Side-chain changes in a minibinder against a NIPSNAP domain-containing protein

The target is a NIPSNAP domain-containing protein, with this sequence: MKHLTQTTWEVAQGREGDFIKVCRRSTQIHQRLGAEKVLLLNNVAGPGHTMTYVCSFPDAVALGAFLEALPSDDDWRALGGEFVSDPPARMVSQHITQDLFS

The binder starts as this 94-residue sequence: MKKKKLILEEPEAGKDLTPLEKLSQKIELFSVLEEALQENPDSTVKVTVKDKKGKTKTLKYKFQNVPFDYLFSRISANMKPGDTATIDVTIPPN

Predicted starting complex, target first:
């Protein structure tokens, strides 16, 4: 059964481009570490300045391996350090979900 | 003011948890942090890492600027095999 991570962000006014660049970098890292698919979703309707970053995994074991690999990944540590020093967005929620149709 | 406490142990060298056991520890922490974030976005996390000799190091975080998997990365980067992390979550009143 596929597992997903879903992080919803409120993006700072005028920082949308910066946040998208961060997410392009995190996509490369997360796919290398085992994410099957990564989506960055922008609301066409609903709360403005809000984006959702989604990673999918084939099963719970793959998600577990991914979460264990992140702490020691140098590219991830560097990206995170840049992000927290000048955040382009703030986190609204973060969930781990199962695709019950998968 | 509400407080929640979790304890994480880094396994000794040569002792392996299964991938699912490691995931379960992270899911429990994830659930506590998400509940705290939803209750009050000003909630804080204090992490006290204790080595095998009892020497401690303290880290403090606010939730709004860090995804929980990044928080795991920072905690893990400060731990060695055999270390224990005490994670204290403080949820201010609304």
């Amino acid at each position: 059964m596929k597992h997903l991570t879903q992080t919803t962000w409120e993006v700072a006014q005028g920082r949308e481009g910066d946040f998208i660049k961060v997410c392009r970098r995190s996509t490369q890292i997360h796919q290398r570490l085992g994410a099957e698919k990564v989506l960055l979703l922008n609301n066409v309707a609903g709360p403005g300045h809000t984006m959702t970053y989604v990673c999918s995994f084939p099963d719970a074991v793959a998600l577990g391996a991914f979460l264990e690999a992140l702490p020691s990944d140098d590219d991830w540590r560097a990206l995170g350090g840049e992000f927290v020093s000048d955040p382009p967005a703030r986190m609204v929620s973060q969930h781990i979900t199962q695709d019950l149709f998968s | 003011m509400k407080k929640k406490k979790l304890i994480l142990e880094e396994p000794e060298a040569g002792k392996d948890l299964t991938p699912l056991e490691k995931l379960s520890q992270k899911i429990e922490l994830f659930s506590v942090l998400e509940e705290a974030l939803q209750e009050n976005p000003d909630s804080t996390v204090k992490v006290t890492v204790k080595d095998k000799k009892g020497k401690t190091k303290t880290l403090k975080y606010k939730f709004q600027n860090v995804p929980f998997d990044y928080l795991f990365s920072r905690i893990s980067a400060n731990m060695k095999p055999g270390d224990t992390a005490t994670i204290d979550v403080t949820i201010p009143p609304n």

Every structure and every verdict on binding here comes from computation, and none from experiment.

What does R74E do to the starting design, where Arg74, in the binder's second helix, has no lasting contact with the target? The change is predicted to be helpful. Glu74 just reaches target Arg77, so the likely benefit is a negative charge in place of a positive one near that arginine. This mutant becomes the working design.

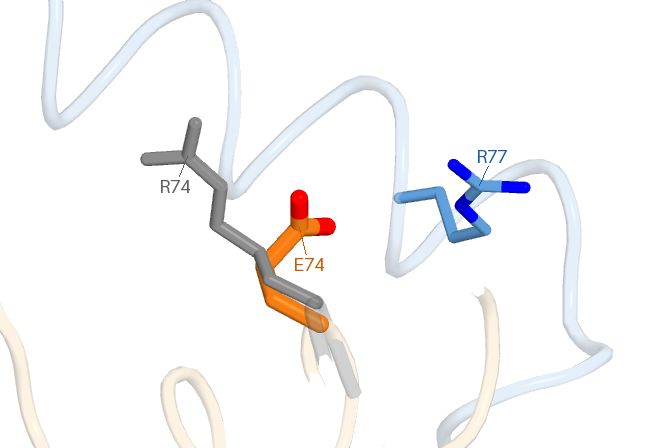
R74E beside target Arg77, with the old side chain in gray, the new one in orange and the target in blue. Dashes in these pictures mark polar contacts in a single prediction; the text follows the consensus of the predictions, so the two can differ.

Ser76, on the same binder helix, rests against target Pro71. How does S76K fare? This mutant is predicted to bind far worse and is set aside. It has no reliable modelled position on the target, so no contacts are available to explain the loss.

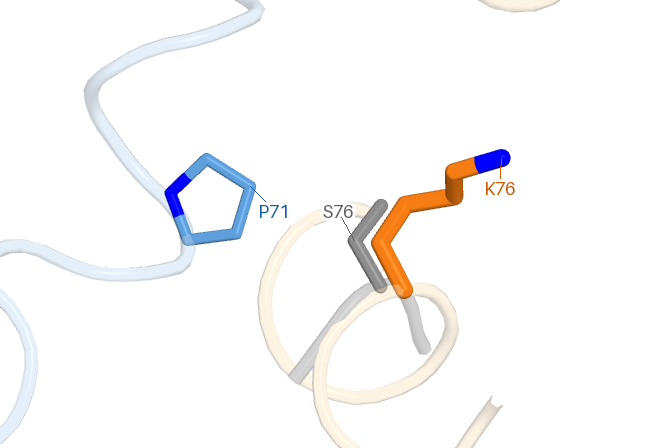
S76K beside target Pro71.

What follows from F63L+S73V? In the binder, loop residue Phe63 grazes target Met91, while Ser73 in the second helix touches target Leu70 and Pro71 and hydrogen-bonds to Trp76. The pair is inferior by the score and is dropped. Leu63 still grazes Met91, but Val73 keeps only Pro71, and binder Leu37 and Asn65 lose contacts too. Losing the serine hydroxyl is a plausible cause, though neither change is tested alone.

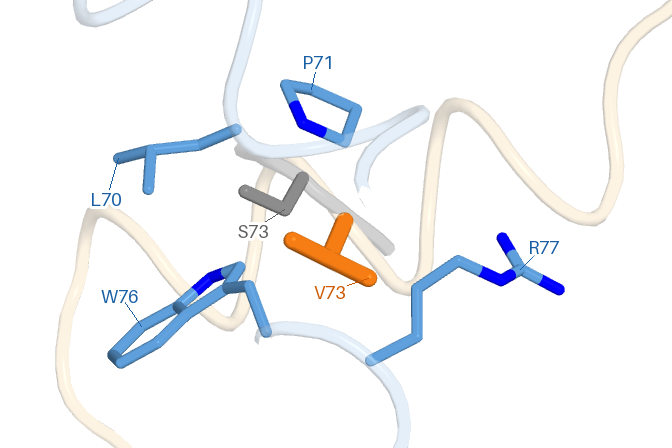
S73V among target Leu70, Pro71, Trp76 and Arg77.

Leu37, in the binder's first helix, lies against target Met91, Val92 and Ser93, and Pro67, in a binder loop, meets target Trp9. What happens with L37I+P67I? The result is computed to be strongly unfavorable, and the working design stands. No dependable bound arrangement emerges. A beta-branched residue may suit the helix poorly, or the loop may change shape, but the two effects cannot be separated.

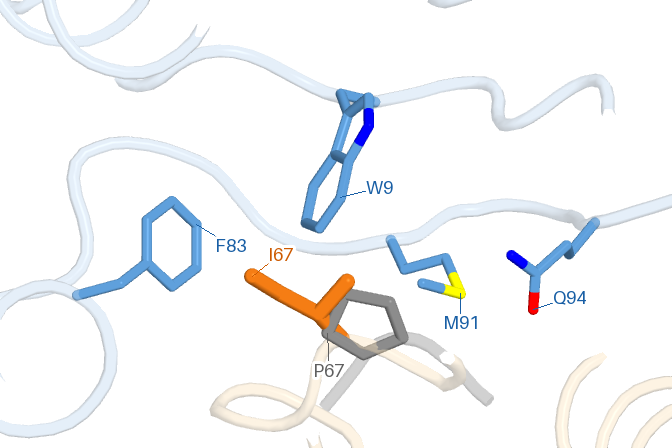
P67I with target Trp9, Phe83, Met91 and Gln94.

What about F68D? Phe68, in the binder's second helix, sits against target Met91 and Gln94, and its backbone hydrogen-bonds to Gln94. The change is predicted to weaken binding greatly and is rejected. The binder can no longer be placed with confidence, probably because a short, charged side chain is costly to bury against methionine.

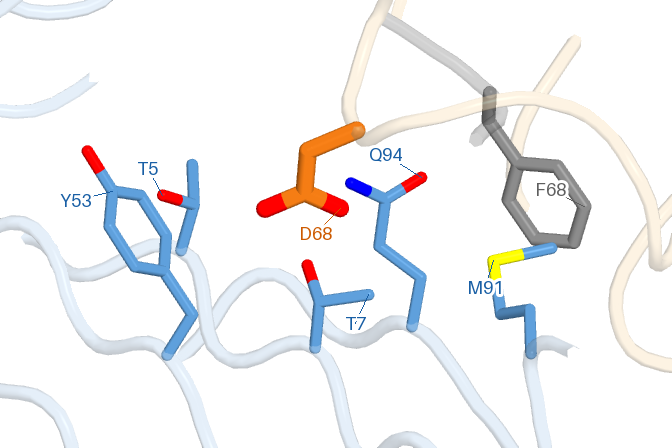
F68D laid onto the earlier design's pose, with target Thr5, Thr7, Tyr53, Met91 and Gln94.

Binder loop residue Gln64 leans on target Arg90 and shares a backbone-to-backbone hydrogen bond with Met91. How does Q64G compare? It is predicted to be harmful and is not kept. Gly64 only brushes target Ala89, Arg90 and Met91, the hydrogen bond is gone, and binder Leu37 and Asn65 lose packing. Glycine can make the same backbone bond in principle, but its flexibility probably loosens the loop.

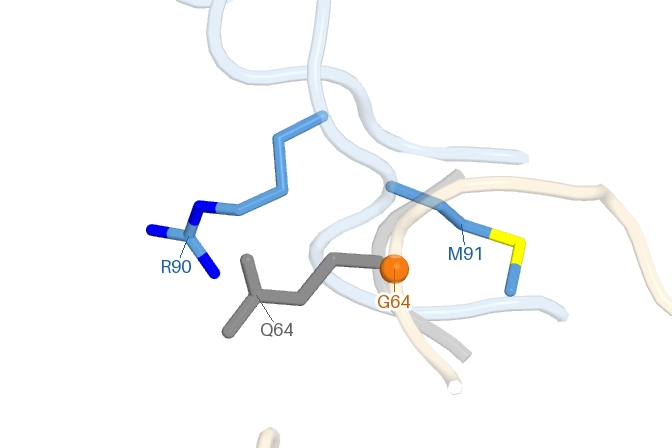
Q64G beside target Arg90 and Met91.

What does D51N+P67N do, given that Asp51, in the binder's second strand, has no stable target contact and binder Pro67 touches target Trp9? The mutant is far inferior by the score and is discarded. It yields no trustworthy complex. Suspicion falls on the polar asparagine introduced by the tryptophan, although an effect of D51N on the binder's fold cannot be excluded.

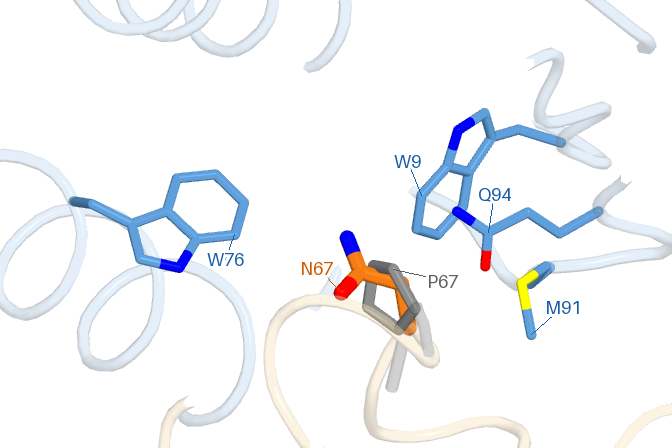
P67N with target Trp9, Trp76, Met91 and Gln94.

Glu34, in the binder's first helix, lies along target Ser93 and His95, hydrogen-bonding to His95 and to the backbone of Gln94. What comes of shortening it with E34D? The mutant is predicted to bind worse, so glutamate stays. Asp34 retains only the bond to His95, and binder Leu37 parts from Ser93. In this setting, the shorter side chain seems to reach the target strand less well.

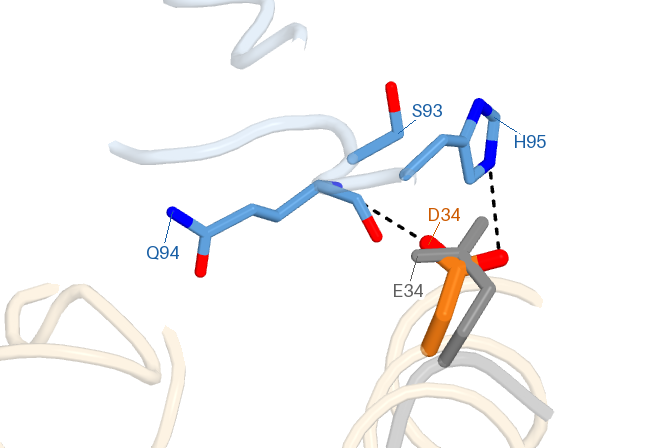
E34D beside target Ser93, Gln94 and His95.

How does K22I fare, when Lys22 in the binder's first helix both touches target Glu68 and forms a salt bridge with it? The change is computed to be favorable and joins the working design. Ile22 fits against target Leu67 as well as Glu68. The added nonpolar contact apparently outweighs the losses, which also include binder Lys26's salt bridge to Glu68 and Leu37's contacts with target Met91 and Val92. Exposed salt bridges often contribute little because water competes for both charges.

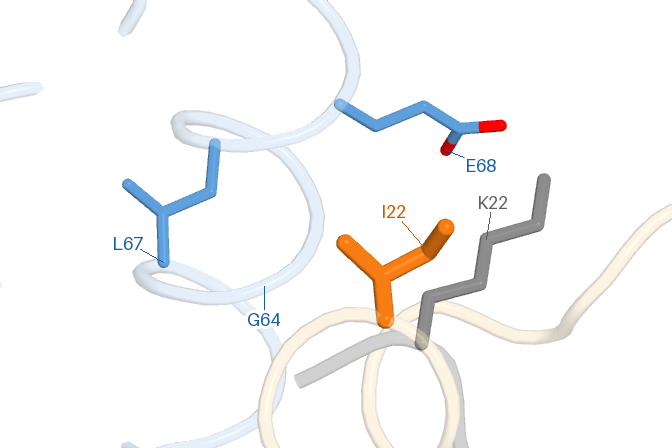
K22I with target Gly64, Leu67 and Glu68.

Pro19, in the same binder helix, nestles against target Val61 and Gly64. What is the effect of P19F? It is predicted to be very harmful, and proline is retained. No convincing placement of the binder is found. Glycine lets a neighboring helix approach closely, and a phenyl ring probably needs more room than this spot offers.

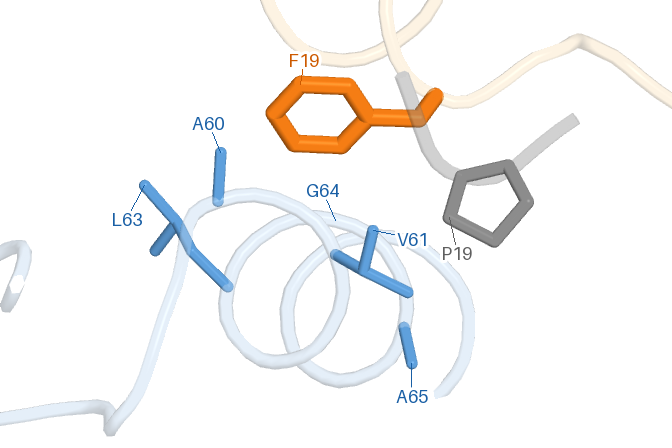
P19F with target Ala60, Val61, Leu63, Gly64 and Ala65.

What about D16K+F63L, in the binder's loops? Asp16 has no persistent partner on the target, and Phe63 only skims target Met91. The pair is predicted to strengthen binding greatly, and both changes are carried forward. Lys16 forms a salt bridge with target Glu68, while Leu63 still skims Met91. Binder Leu37, Val66 and Tyr70 gain contacts with target Met91, Val84 and Arg77, respectively. Both the charge reversal and a resettled loop could contribute, so neither change gets sole credit.

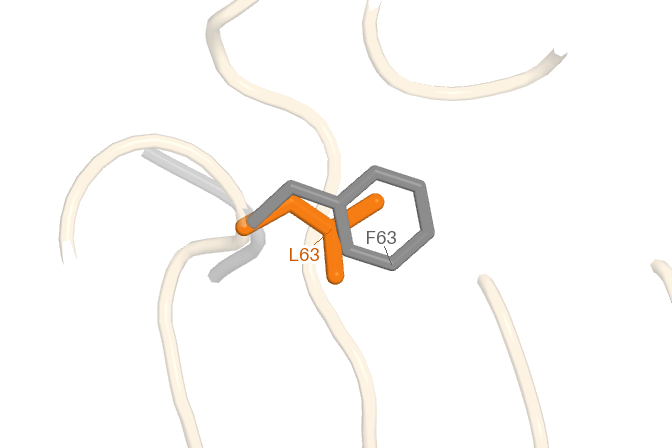
F63L, with no target residue near enough to be drawn.

How does E34D behave in this working design, where binder Glu34 still touches target Ser93 and His95 and bonds to His95 and the Gln94 backbone? Here it is predicted to be harmless, but brings no gain and is not adopted. Asp34 keeps both hydrogen bonds, and binder Leu37 picks up target Val92, which may offset the packing that glutamate supplied.

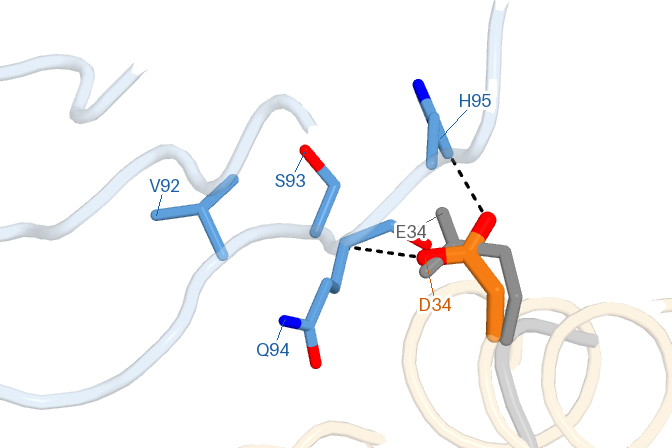
E34D with target Val92, Ser93, Gln94 and His95.

Binder Leu37 now rests on target Met91. What does the larger side chain of L37Y do? The mutant is predicted to bind much worse, so leucine remains. Tyr37 hydrogen-bonds to target Arg90 and the Met91 backbone and touches Val92, and binder Ile22 regains target Leu67. However, binder Glu34 loses its packing on target Ser93 and His95 and its bond to His95. The ring seems to win its own contacts at its neighbor's expense.

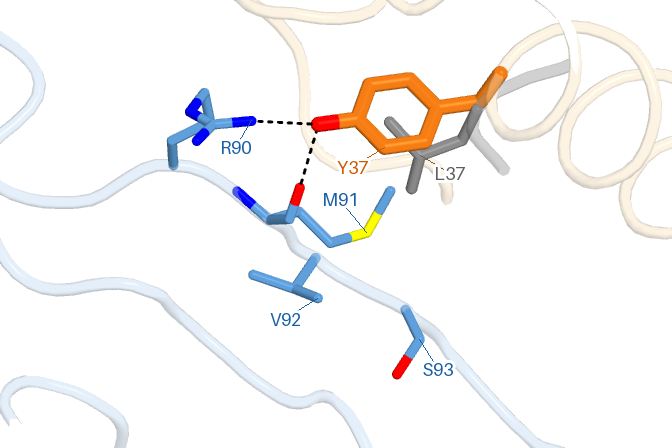
L37Y with target Arg90, Met91, Val92 and Ser93.

What happens with N65V, where binder loop residue Asn65 lies against target Pro87? Predicted binding is essentially unchanged, and the working design keeps asparagine. Val65 makes the same contact, suggesting that it does not depend on the amide.

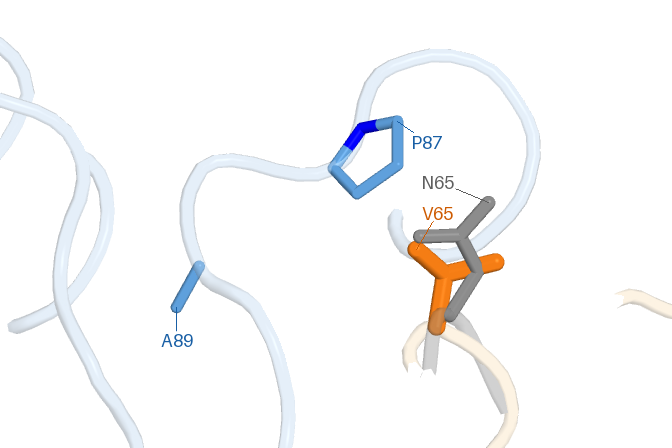
N65V beside target Pro87 and Ala89.

Lys26, in the binder's first helix, touches target Leu67, and Ser76, in the second, touches target Pro71. How does K26A+S76K fare? It is superior by the score and becomes the working design. Ala26 hardly reaches Leu67, binder Ile22 settles against that leucine, and Lys76 lies on Pro71. Trimming Lys26 may let the first helix seat better. Since S76K alone is strongly unfavorable in an earlier design, its effect appears to depend on the surrounding sequence, and its share here is unknown.

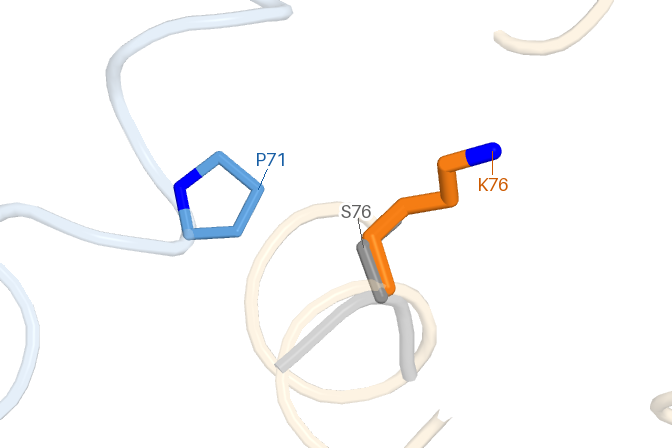
S76K beside target Pro71.

With those changes in place, what does E34D do to binder Glu34's hold on target Ser93, Gln94 and His95? The mutant is about level by the score and is not taken up. Asp34 keeps just the hydrogen bond to His95, but binder Asp69 gains one to target Gln94, which may compensate.

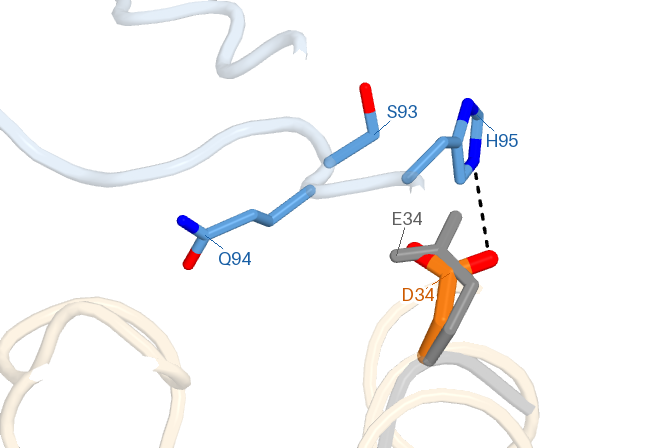
E34D alongside target Ser93, Gln94 and His95.

Binder Pro67 now contacts target Trp9 and Phe83. What follows from P67M? The change is computed to be roughly neutral, and proline stays. Met67 touches both rings and target Trp76, while binder Tyr61 and Tyr70 gain target Val84 and Gly81, respectively. Meanwhile binder Glu34 lets go of target His95, and the Phe68 backbone loses its bond to target Gln94. Gains on the aromatic patch seem to cancel losses along the strand.

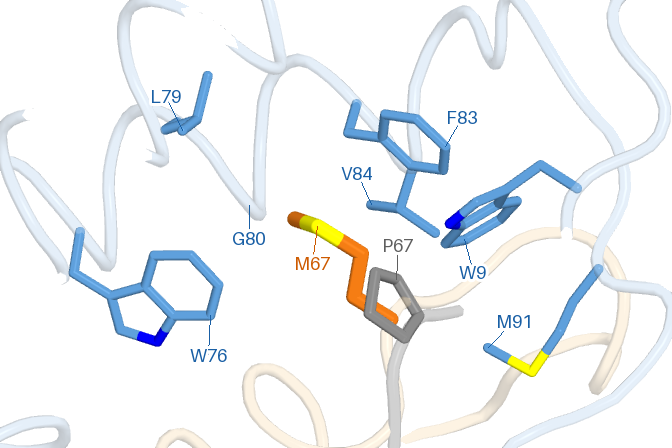
P67M among target Trp9, Trp76, Leu79, Gly80, Phe83, Val84 and Met91.

What about K16L+F68I? Binder Lys16 pairs with target Glu68, and binder Phe68 touches target Met91 and Gln94, bonding to the latter through its backbone. Together the changes are predicted to be harmless, though no improvement, and are left out. Leu16 has no lasting contact, while Ile68 preserves those of phenylalanine. Binder Phe30 and Asp69 gain contacts along the target strand as Tyr70 and Phe72 lose others. Unless these shifts mask a cost, neither the salt bridge nor the aromatic ring is essential.

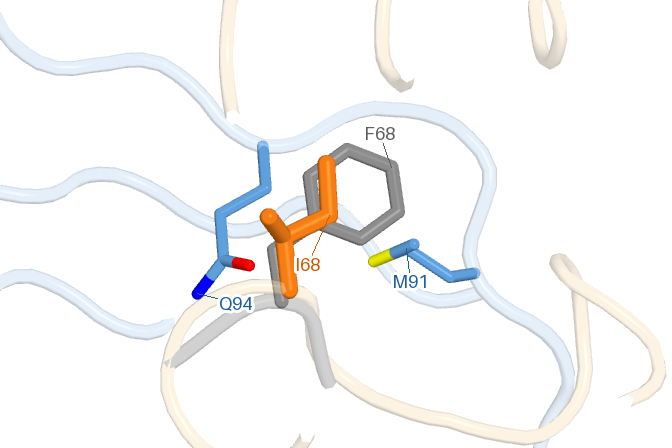
F68I beside target Met91 and Gln94.

Ala77, in the binder's second helix, meets target Pro71 and Arg77. How does A77V compare? It is predicted to bind about equally well, so alanine is kept. Val77 touches the same residues and binder Tyr70 loses target Arg77, so the added bulk appears to buy nothing.

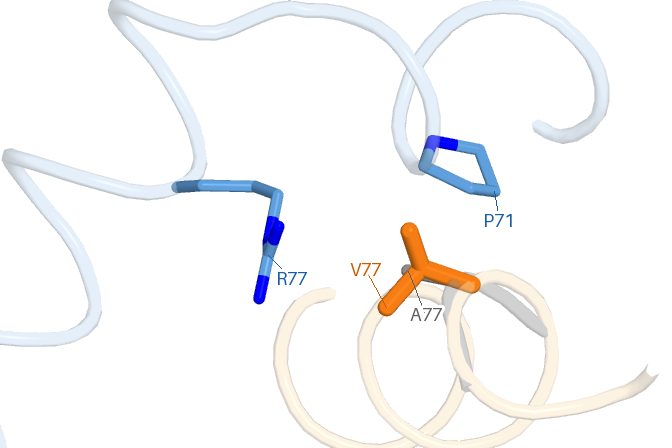
A77V beside target Pro71 and Arg77.

The best design overall carries D16K+K22I+K26A+F63L+R74E+S76K. It is predicted to bind far better than the start, with a confidently modelled interface, and has this sequence: MKKKKLILEEPEAGKKLTPLEILSQAIELFSVLEEALQENPDSTVKVTVKDKKGKTKTLKYKLQNVPFDYLFSEIKANMKPGDTATIDVTIPPN

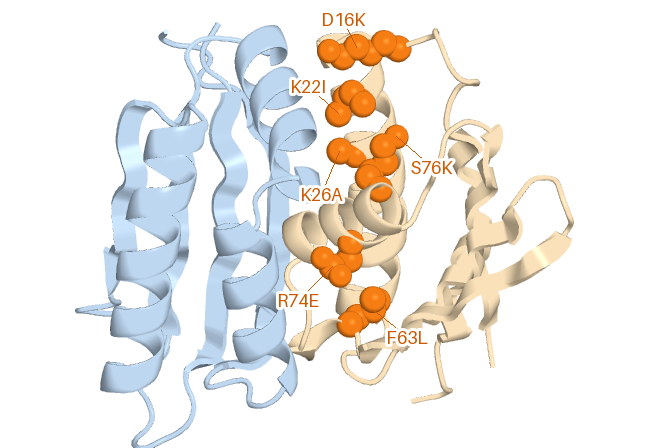
The final complex, with the target pale blue, the binder pale orange and the side chains that differ from the start as orange spheres.

The predictions favor a binder that covers both the target's helices and its strand from Ala89 to Ile96. Against target Ala60 to Glu68, they favor compact Pro19 and nonpolar Leu20, Ile22 and Leu23 on the binder, although the two leucines are never varied. Around target Pro71, Trp76 and Arg77, they favor an acid at binder position 74 and probably a hydrogen-bonding serine at 73, with Tyr70 spreading over the nearby helix. Binder Lys16, Ala26, Leu63 and Lys76 are supported only as members of pairs.

Along the target strand, the predictions favor binder Leu37, the backbone hydrogen bond of Gln64 and a hydrophobic residue at 68. Position 34 suits an acid that reaches target Gln94 and His95, with glutamate more dependable than aspartate. Proline or methionine at binder position 67 serves against target Trp9 and Phe83, and positions 65 and 77 tolerate valine. The changes to avoid, by these predictions, are large rings at 19 or 37, glycine at 64, aspartate at 68 and, less certainly, isoleucine or asparagine at 67.